Scientist: The target is ATP synthase subunit delta from Betaproteobacteria: MAELITVARPYAEAVYSLATEQGKLDQWSDALSWLAAMVNNPDLAQVVTNPKHTAQEVEALMLDVLGSRGNDDVKRFIAALIENARLTLLPEIAAQFELLKAQSENIVDALVESAFALSDEQKAELTNTLSKKYGKAVRLDVRENADLIGGVRVSVGDDVIDASVRGKLQAMAASLKN

The starting minibinder is: PSKEELEFQKELFLKYVFPPIKKSKGFKEILRDAYLEVTGSLEGFEEIYNLLLNDPEGFYDIMVRKVYQ

Predicted complex (target, then binder):
């Protein structure tokens, strides 16, 4: 039991890292859910985890059950688990993947453009302010942009908060054309 | 933008609008160039600059009123 948790961790972290790079967390979550279910299902487990069957037979069965969920990356993951005799880790890998995914849903990245260099105290205060607004932990990426004249422009996903002097001047000019 | 979004923008504006030294010569010059670019004239610039320095909340409110009222 404790050995399964420890051995599963590097696999869960590797898949999580790949899924994050690809922007495919939901797709991997779905695939891992199905893979874990195969190991937990008594009828499928007799085939999937039984050393009597060849690696090719097991891989083919698992890919057949997955259907469209079995893209090239999932196929390579399955092959690696079979090669290392780690298919029984799948339920734990899936559980740890879901924990990592849930943690990332509580963290948001914020790009902060600032007209002036921000002190560490100002960065900490801004992190707190944004965390309160979004209800999540915030990771700041702070860049200087003198074109703002003063203030900051904050980007969180598709949300842009322009609290800059240049932004106010430009908005004024646009409204005057109406 | 909602009223809540505008109040949040205002909070950020007031906290970060100024350089470490408010009356820095570079800050005024950058603002003057941008004002001229946007309005085409320096008419009223000294009033806007003094408003920003002495009443940044009033500056923000005037600019928002012209755009979002």
């Amino acid at each position: 039991m404790a050995e399964l948790i420890t051995v599963a961790r590097p696999y869960a972290e590797a898949v999580y890292s790949l899924a994050t790079e690809q922007g495919k967390l939901d797709q991997w979550s779905d695939a891992l859910s199905w893979l874990a279910a195969m190991v937990n299902n008594p009828d499928l487990a007799q085939v999937v985890t039984n050393p009597k069957h060849t690696a090719q037979e097991v891989e083919a069965l698992m890919l057949d059950v997955l259907g469209s969920r079995g893209n090239d990356d999932v196929k390579r993951f399955i092959a690696a688990l079979i090669e290392n005799a780690r298919l029984t880790l799948l339920p734990e890998i899936a559980a740890q993947f879901e924990l990592l995914k849930a943690q990332s849903e509580n963290i948001v990245d914020a790009l902060v453009e600032s007209a002036f260099a921000l002190s560490d105290e100002q960065k900490a205060e801004l992190t707190n302010t944004l965390s309160k607004k979004y209800g999540k932990a915030v990771r700041l990426d702070v860049r200087e942009n003198a074109d703002l004249i003063g203030g900051v422009r904050v980007s969180v996903g598709d949300d842009v908060i322009d609290a800059s002097v240049r932004g106010k001047l430009q908005a004024m000019a646009a409204s005057l054309k109406n | 933008p909602s009223k809540e979004e505008l109040e949040f923008q205002k909070e950020l504006f007031l906290k970060y609008v100024f350089p470490p030294i408010k009356k820095s010569k570079g800050f005024k010059e950058i603002l003057r160039d941008a004002y001229l670019e946007v309005t085409g004239s320096l008419e009223g610039f000294e009033e806007i600059y003094n408003l920003l320095l002495n009443d940044p909340e009033g500056f923000y409110d005037i600019m928002v009123r012209k755009v979002y009222q």

Colleague: All the structures and binding outcomes we discuss are computed predictions, not measurements.

Scientist: The first trial is F8I/Y16Q/Y35Q/E37T. Binder Phe8 rests against target Thr129, Leu130, Lys133 and Ile161. Binder Tyr16 meets target Leu118, Gln122, Leu126 and Val152, and its backbone hydrogen-bonds to Gly151. Binder Tyr35 grazes target Leu169, and binder Glu37 forms a salt bridge with target Arg166. Would these mutations hurt binding?

Colleague: Yes, they're predicted to hurt badly, so the starting design remains the parent. The variant can't be placed reliably on the target. Losing aromatic packing and a charge pair could explain that, though no single mutation can be blamed.

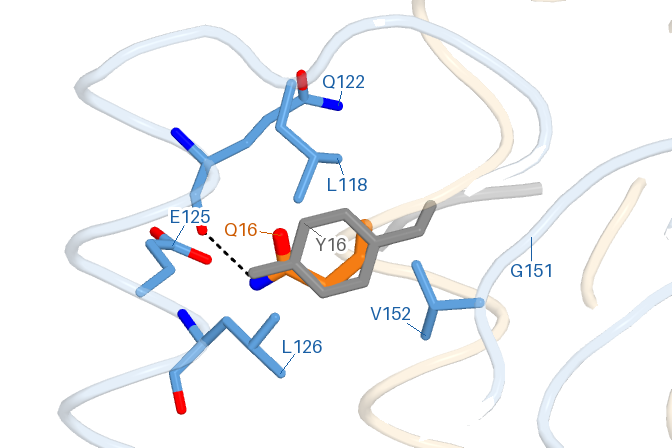
Y16Q, with the old side chain in gray, the new one in orange, and target Leu118, Gln122, Glu125, Leu126, Gly151 and Val152 in blue. These views use one predicted model apiece and draw its polar contacts as dashes; the text follows the consensus of the predictions, so the two can differ.

Scientist: Phe59, in the binder's fourth helix, makes no lasting contact with the target. Does the F59I variant bind more tightly than the parent?

Colleague: No, far less tightly in the prediction, with no dependable bound arrangement. Direct contacts don't explain it. The ring may support the binder's own fold in a way that a smaller, branched isoleucine cannot.

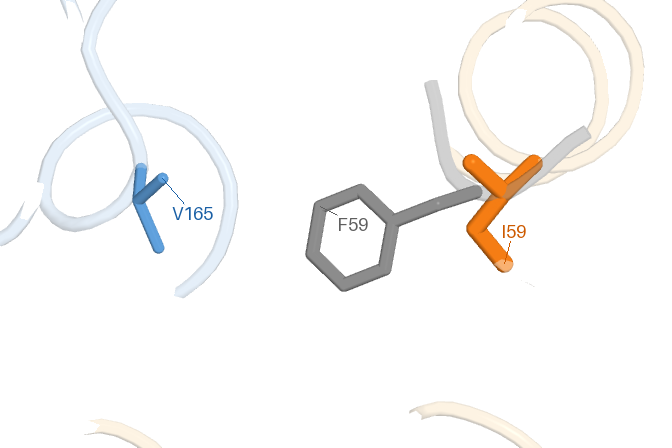
F59I, shown with target Val165.

Scientist: In K25E/N54L/D55N/V67K, only binder Val67, in helix 4, starts with a steady partner, target Ala171. Any binding penalty?

Colleague: Yes, a predicted penalty. Lys67 loses that contact and the other mutated residues stay off the target, although binder Leu52 gains target Val165. A charged lysine probably suits the small nonpolar alanine less well than valine does, but the other mutations may contribute.

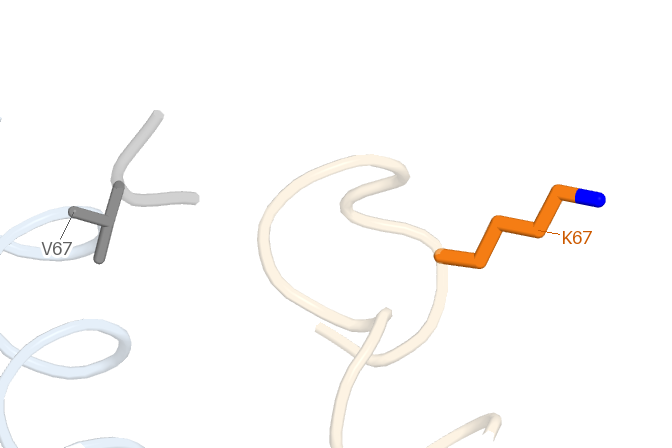
V67K, with the old binder laid onto the new pose and no target residue near enough to draw.

Scientist: Binder Glu11, in helix 1, brushes target Thr129, and binder Ala34, in helix 2, sits against target Ile149. What does E11Y/A34E do to binding?

Colleague: It's expected to weaken it. Tyr11 only skims target Glu125 and Thr129. Glu34 keeps target Ile149 and adds a salt bridge to Arg166, while binder Leu12 loses target Val152. The new charge pair may not repay the disturbed packing.

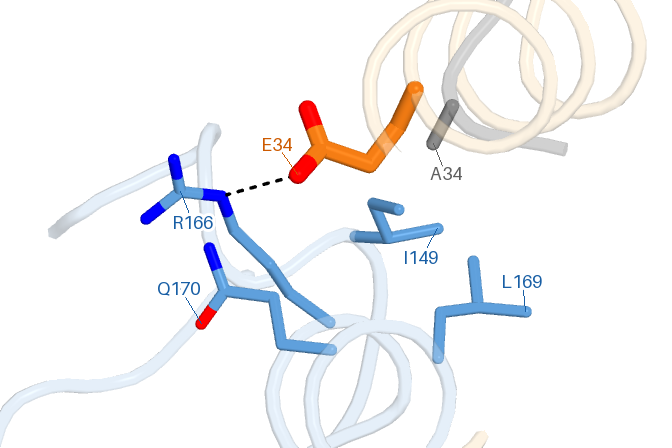
A34E, shown with target Ile149, Arg166, Leu169 and Gln170.

Scientist: Phe18, in the binder's first helix, only just reaches target Phe116. Would F18M hurt how the binder sticks?

Colleague: Yes, it's predicted to hurt. Met18 has no steady contact, and target Phe116 trades binder Pro19 for Pro20 and Ser24. Binder Tyr16 also loses its backbone hydrogen bond to target Gly151. The cost may come from helix 1 settling differently, rather than from losing the ring's faint contact.

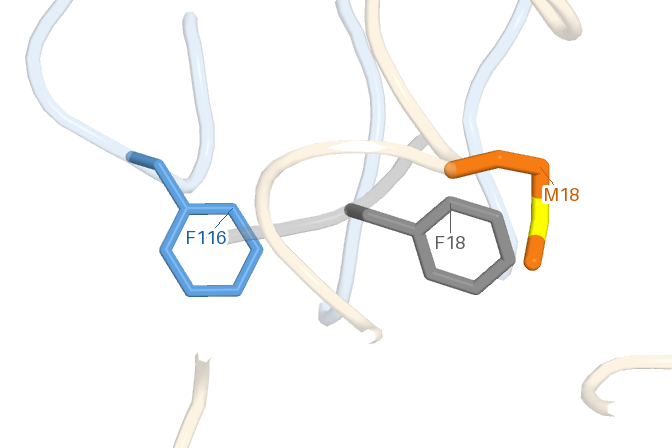
F18M, shown with target Phe116.

Scientist: Binder Val17 lightly touches target Phe116, Gly150, Gly151 and Val165, while binder Ala34 meets target Ile149. Does V17M/A34L bind more tightly than the parent?

Colleague: No, less tightly, as modelled. Met17 settles against target Gly150 and Val165, and Leu34 against target Arg166 and Leu169. Target Ile149, however, loses both position 34 and binder Leu31. The added bulk may lever helix 2 away from it.

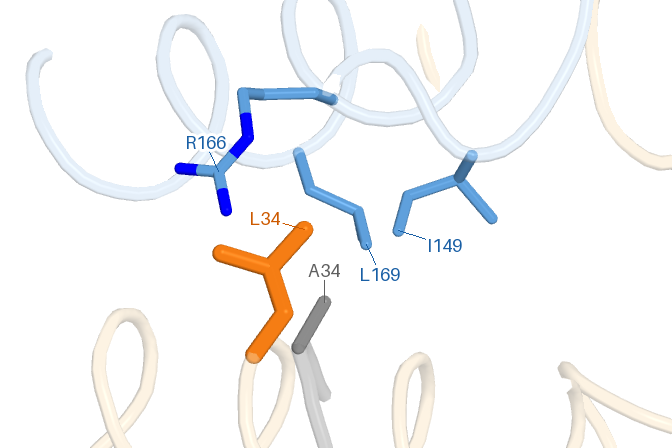
A34L, shown with target Ile149, Arg166 and Leu169.

Scientist: F8H/P19W changes two residues in helix 1. Phe8 lies against target Thr129, Leu130, Lys133 and Ile161, and Pro19 against target Phe116. Is there a binding penalty?

Colleague: Yes, a large predicted one, and no trustworthy pose emerges. Histidine may be too polar for that largely hydrophobic patch, or tryptophan too big at position 19. Both variants lacking binder Phe8 fare badly, but neither changes it alone.

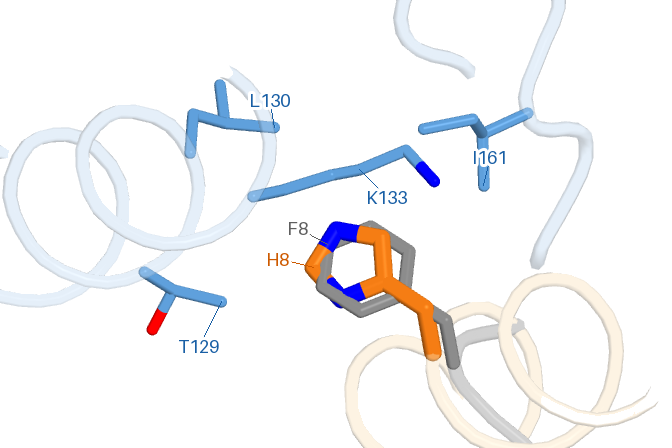
F8H, shown with target Thr129, Leu130, Lys133 and Ile161.

Scientist: Binder Gln9, in helix 1, touches target Ile161 and hydrogen-bonds to target Lys168. What does Q9E do to binding?

Colleague: It strengthens predicted binding, and this variant becomes the parent. Glu9 keeps target Ile161, adds Asp162 and Ala163, and forms a salt bridge with Lys168. Glutamate is about the size of glutamine, so it probably adds attraction to the positive lysine without needing more room.

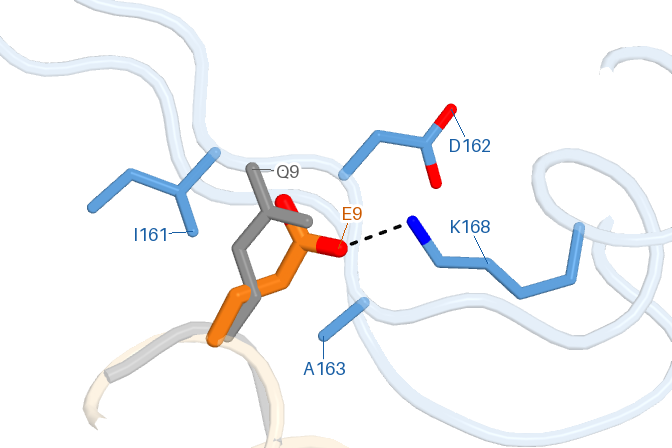
Q9E, shown with target Ile161, Asp162, Ala163 and Lys168.

Scientist: In this parent, Leu31 in helix 2 contacts target Ile149, and Leu52 in helix 3 contacts target Val165. Would L31W/L52I hurt?

Colleague: Yes, it's expected to. Trp31 reaches both target residues, but Ile52 now only grazes Val165, and binder Ile30 loses Ile149. The large ring may gain its contact at its neighbours' expense, or isoleucine's shape may fit less well.

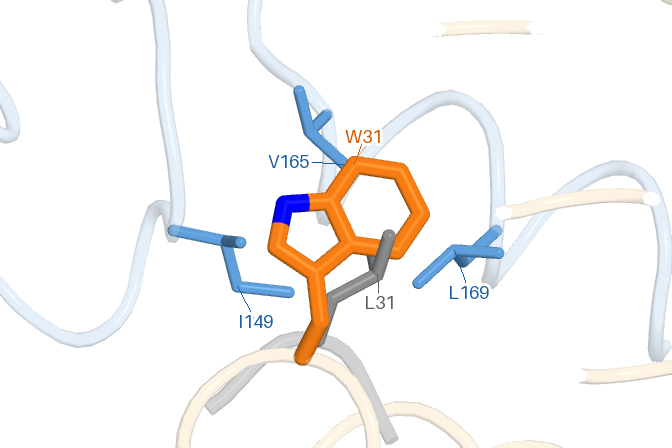
L31W, shown with target Ile149, Val165 and Leu169.

Scientist: On the binder's second helix, Ile30 meets target Ile149, and Val38 meets target Leu169 and Gln170. Does I30N/V38L bind more tightly than the parent?

Colleague: Yes, much more tightly by prediction, and both mutations are carried forward. Asn30 and Leu38 keep the same partners, so the contacts alone don't explain the gain. Leucine reaches farther and favors a helix more than valine does, while asparagine may suit a partly exposed site. Their shares can't be separated.

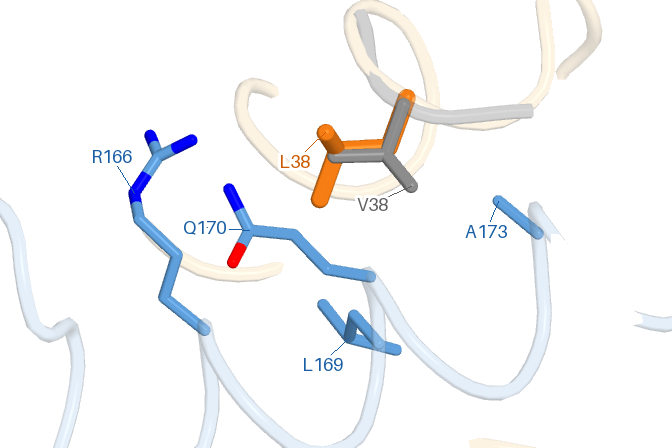
V38L, shown with target Arg166, Leu169, Gln170 and Ala173.

Scientist: Now V17L/A34F/M63L/K66R. Val17 skims target Phe116, Gly150, Gly151 and Val165, and Ala34 touches target Ile149. In helix 4, Met63 lies against target Lys168 and Met172, and Lys66 brushes target Ser175. Any penalty?

Colleague: Yes, a computed penalty. Leu17 makes a backbone hydrogen bond to target Gly151, Phe34 spreads over target Ile149, Arg166, Leu169 and Gln170, and the helix 4 pair keep their partners. But binder Glu37 loses its salt bridge to target Arg166, and binder Phe27 leaves target Phe116. Crowding at position 34 would fit all three larger replacements, although each comes with other mutations.

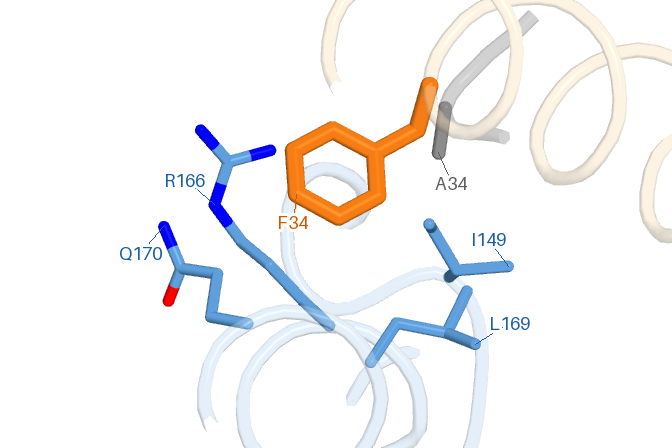
A34F, shown with target Ile149, Arg166, Leu169 and Gln170.

Scientist: Neither binder Pro20, in helix 1, nor Ser24, in the following loop, contacts the target consistently. What does P20S/S24I do?

Colleague: Nothing notable; predicted binding holds steady, and the parent stays. Ser20 touches target Phe116 and Gly150 and hydrogen-bonds to the Gly151 backbone, while Ile24 covers target Ala115 and Phe116. Losses may cancel those gains: binder Tyr16 gives up its bond to target Gly151, and binder Phe27 and Asn30 leave target Phe116 and Ile149, respectively.

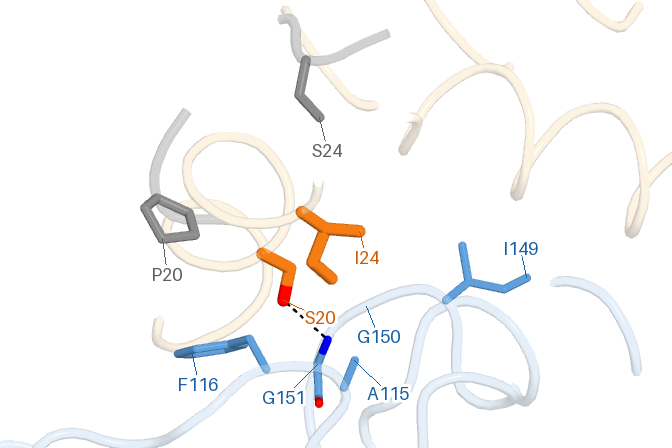
P20S/S24I, with the old binder laid onto the new pose, beside target Ala115, Phe116, Ile149, Gly150 and Gly151.

Scientist: Would P20S alone, replacing that proline with no steady partner, hurt binding?

Colleague: Yes, it's predicted to hurt. Ser20 touches target Phe116 but makes no hydrogen bond to Gly151. Binder Tyr16 still loses its own bond there, and binder Pro19 and Phe27 lose target Phe116. Set against the previous trial, this suggests S24I helps when Ser20 is present, probably through hydrophobic packing.

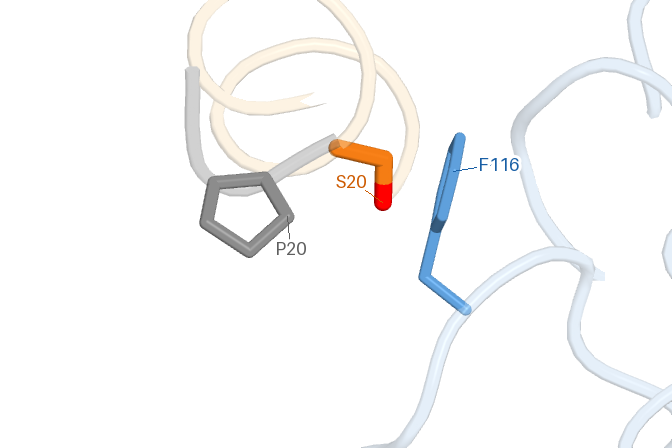
P20S, with the old binder laid onto the new pose, beside target Phe116.

Scientist: P20S/I62D also changes Ile62 in helix 4, which, like Pro20, has no regular target contact. Does this variant bind more tightly than the parent?

Colleague: No, less tightly, the prediction says. Asp62 stays off the target, while Ser20 touches target Phe116 and bonds to the Gly151 backbone. Binder Phe27 and Asn30 again lose target Phe116 and Ile149. The serine's hydrogen bond seems insufficient here, though aspartate could carry its own cost in a helix.

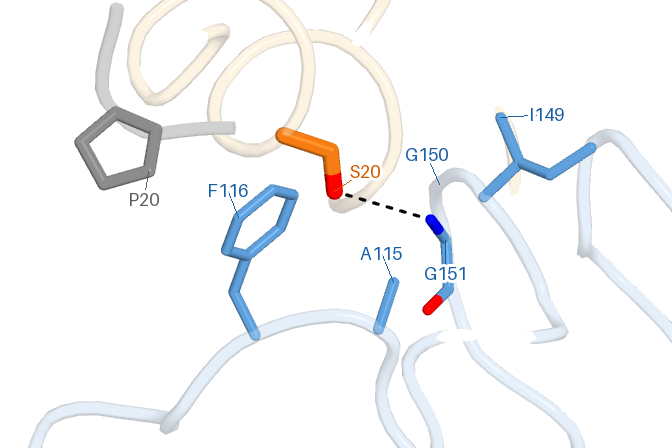
P20S, with the old binder laid onto the new pose, near target Ala115, Phe116, Ile149, Gly150 and Gly151.

Scientist: Binder Pro19 rests on target Phe116. Any binding penalty from P19I?

Colleague: Yes, a modelled penalty. Ile19 contacts target Gln122 instead. Target Phe116 picks up binder Pro20 and Ser24 but loses Phe27, and binder Tyr16 loses its bond to target Gly151. Proline's ring may both suit the aromatic partner and shape this end of helix 1.

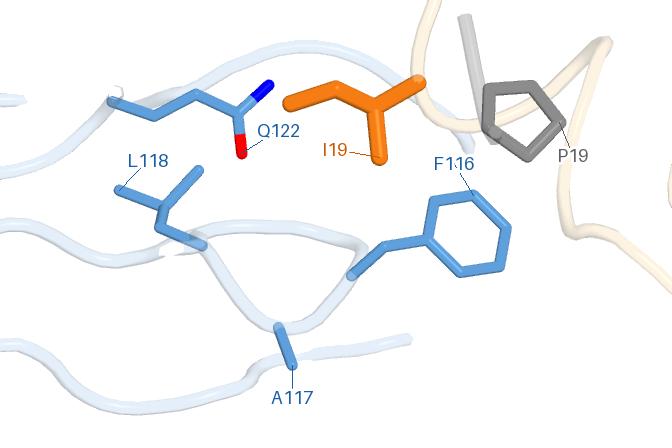
P19I, shown with target Phe116, Ala117, Leu118 and Gln122.

Scientist: In F18G/P20S/S24I/Y49A, binder Phe18 starts out grazing target Phe116, while Pro20, Ser24 and helix 3's Tyr49 have no steady partners. What does this set do to binding?

Colleague: It's predicted to strengthen it, and the variant becomes the parent. Ser20 and Ile24 make the same contacts as in P20S/S24I, while Gly18 and Ala49 make none that last. Binder Val17 and Leu52 gain target Val165. Since P20S/S24I alone is about neutral, the gain appears to need F18G, Y49A or both. Removing bulk may let the helices settle more closely.

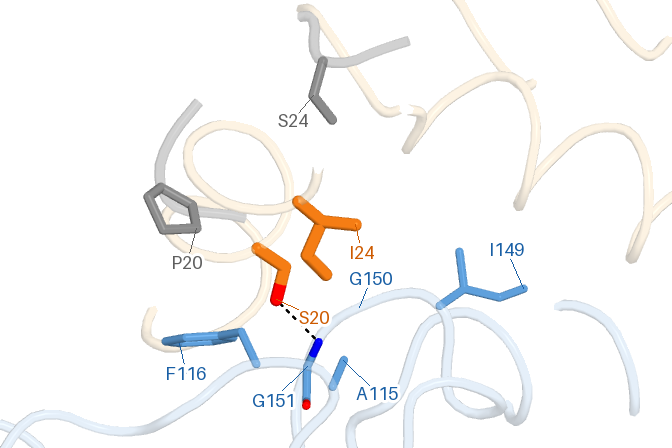
P20S/S24I, with the old binder laid onto the new pose, near target Ala115, Phe116, Ile149, Gly150 and Gly151.

Scientist: Binder Ser20 now touches target Phe116 and Gly150 and bonds to Gly151, and binder Phe59 reaches target Lys168. Would S20D/F59Y hurt?

Colleague: Yes, it's expected to hurt. Asp20 holds none of serine's contacts, and Tyr59 trades packing against target Lys168 for a hydrogen bond to the Val165 backbone. A charge is probably hard to accommodate beside target Phe116, though the added hydroxyl at position 59 may also matter.

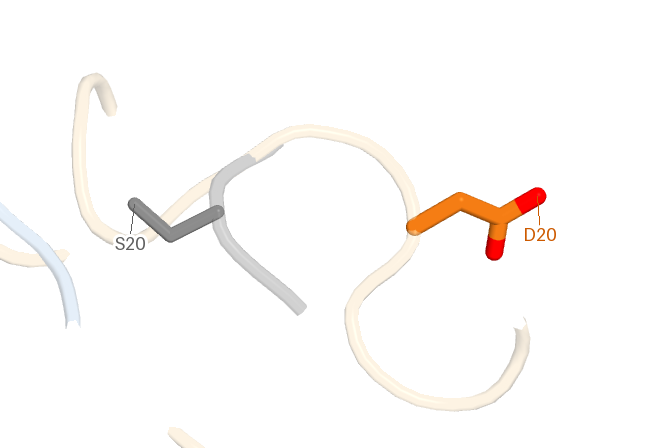
S20D, with the old binder laid onto the new pose and no target residue near enough to draw.

Scientist: E11Y/S20L replaces that same hydrogen-bonding serine, along with Glu11, which brushes target Thr129. Does it bind more tightly than the parent?

Colleague: No, less tightly, as computed. Tyr11 leans on target Thr129, and Leu20 keeps only target Phe116. Binder Pro19 loses that phenylalanine, and binder Ile24 loses target Ala115. Leucine lacks serine's hydroxyl and may crowd its neighbours, but E11Y also appears in an earlier losing variant and could share the blame.

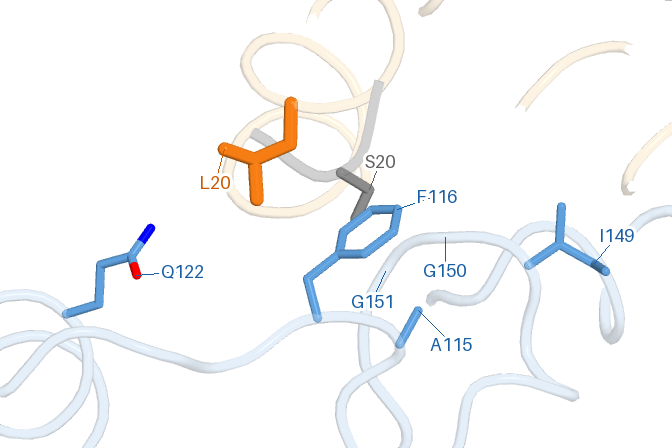
S20L, shown with target Ala115, Phe116, Gln122, Ile149, Gly150 and Gly151.

Scientist: Which design ranks highest overall?

Colleague: The one carrying Q9E/F18G/P20S/S24I/I30N/V38L/Y49A. It has a confidently modelled interface and is predicted to bind far better than the start: PSKEELEFEKELFLKYVGPSIKKIKGFKENLRDAYLELTGSLEGFEEIANLLLNDPEGFYDIMVRKVYQ

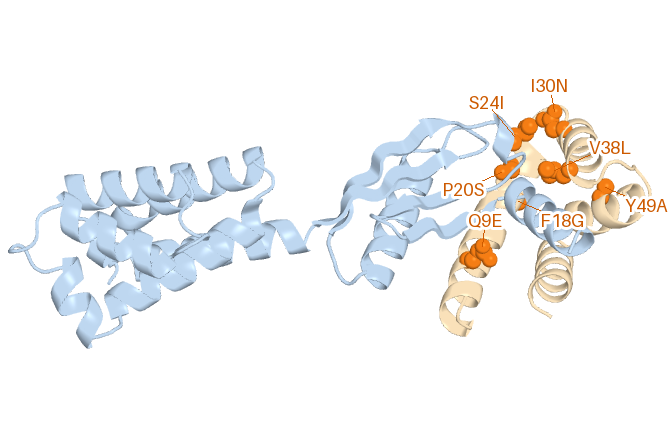
The whole final complex, with the target pale blue, the binder pale orange and side chains that differ from the start as orange spheres.

Scientist: So what does this target want from a binder?

Colleague: The predictions favor broad hydrophobic packing with well-placed charge pairs. On helix 1, that means aromatic side chains: Phe8 against target Leu130 and Ile161, Phe13 against target Ala163 and Val165, and Tyr16 against target Leu118, Leu126 and Val152. Binder Glu9, Lys15 and Glu37 pair with target Lys168, Glu125 and Arg166, respectively, though only Glu9's benefit is isolated.

Around target Phe116, they favor binder Pro19 and a small, hydrogen-bonding Ser20 supported by hydrophobic Ile24, with less bulk at position 18, 49 or both. On helix 2, Leu31 and a small Ala34 cover target Ile149, and Leu38, favored together with Asn30, meets target Leu169. On helix 4, nonpolar Phe59, Met63 and Val67 line the target helix from Lys168 to Met172.

They argue against isoleucine at binder position 19 or 59, methionine at 18, and Ser20 on its own. Less certainly, because the mutations come in groups, they disfavor removing the Phe8 or Tyr16 rings, enlarging Leu31 or Ala34, putting bulk or charge at 20, or placing lysine at 67. Added contacts often fail to improve predicted binding when existing ones are lost.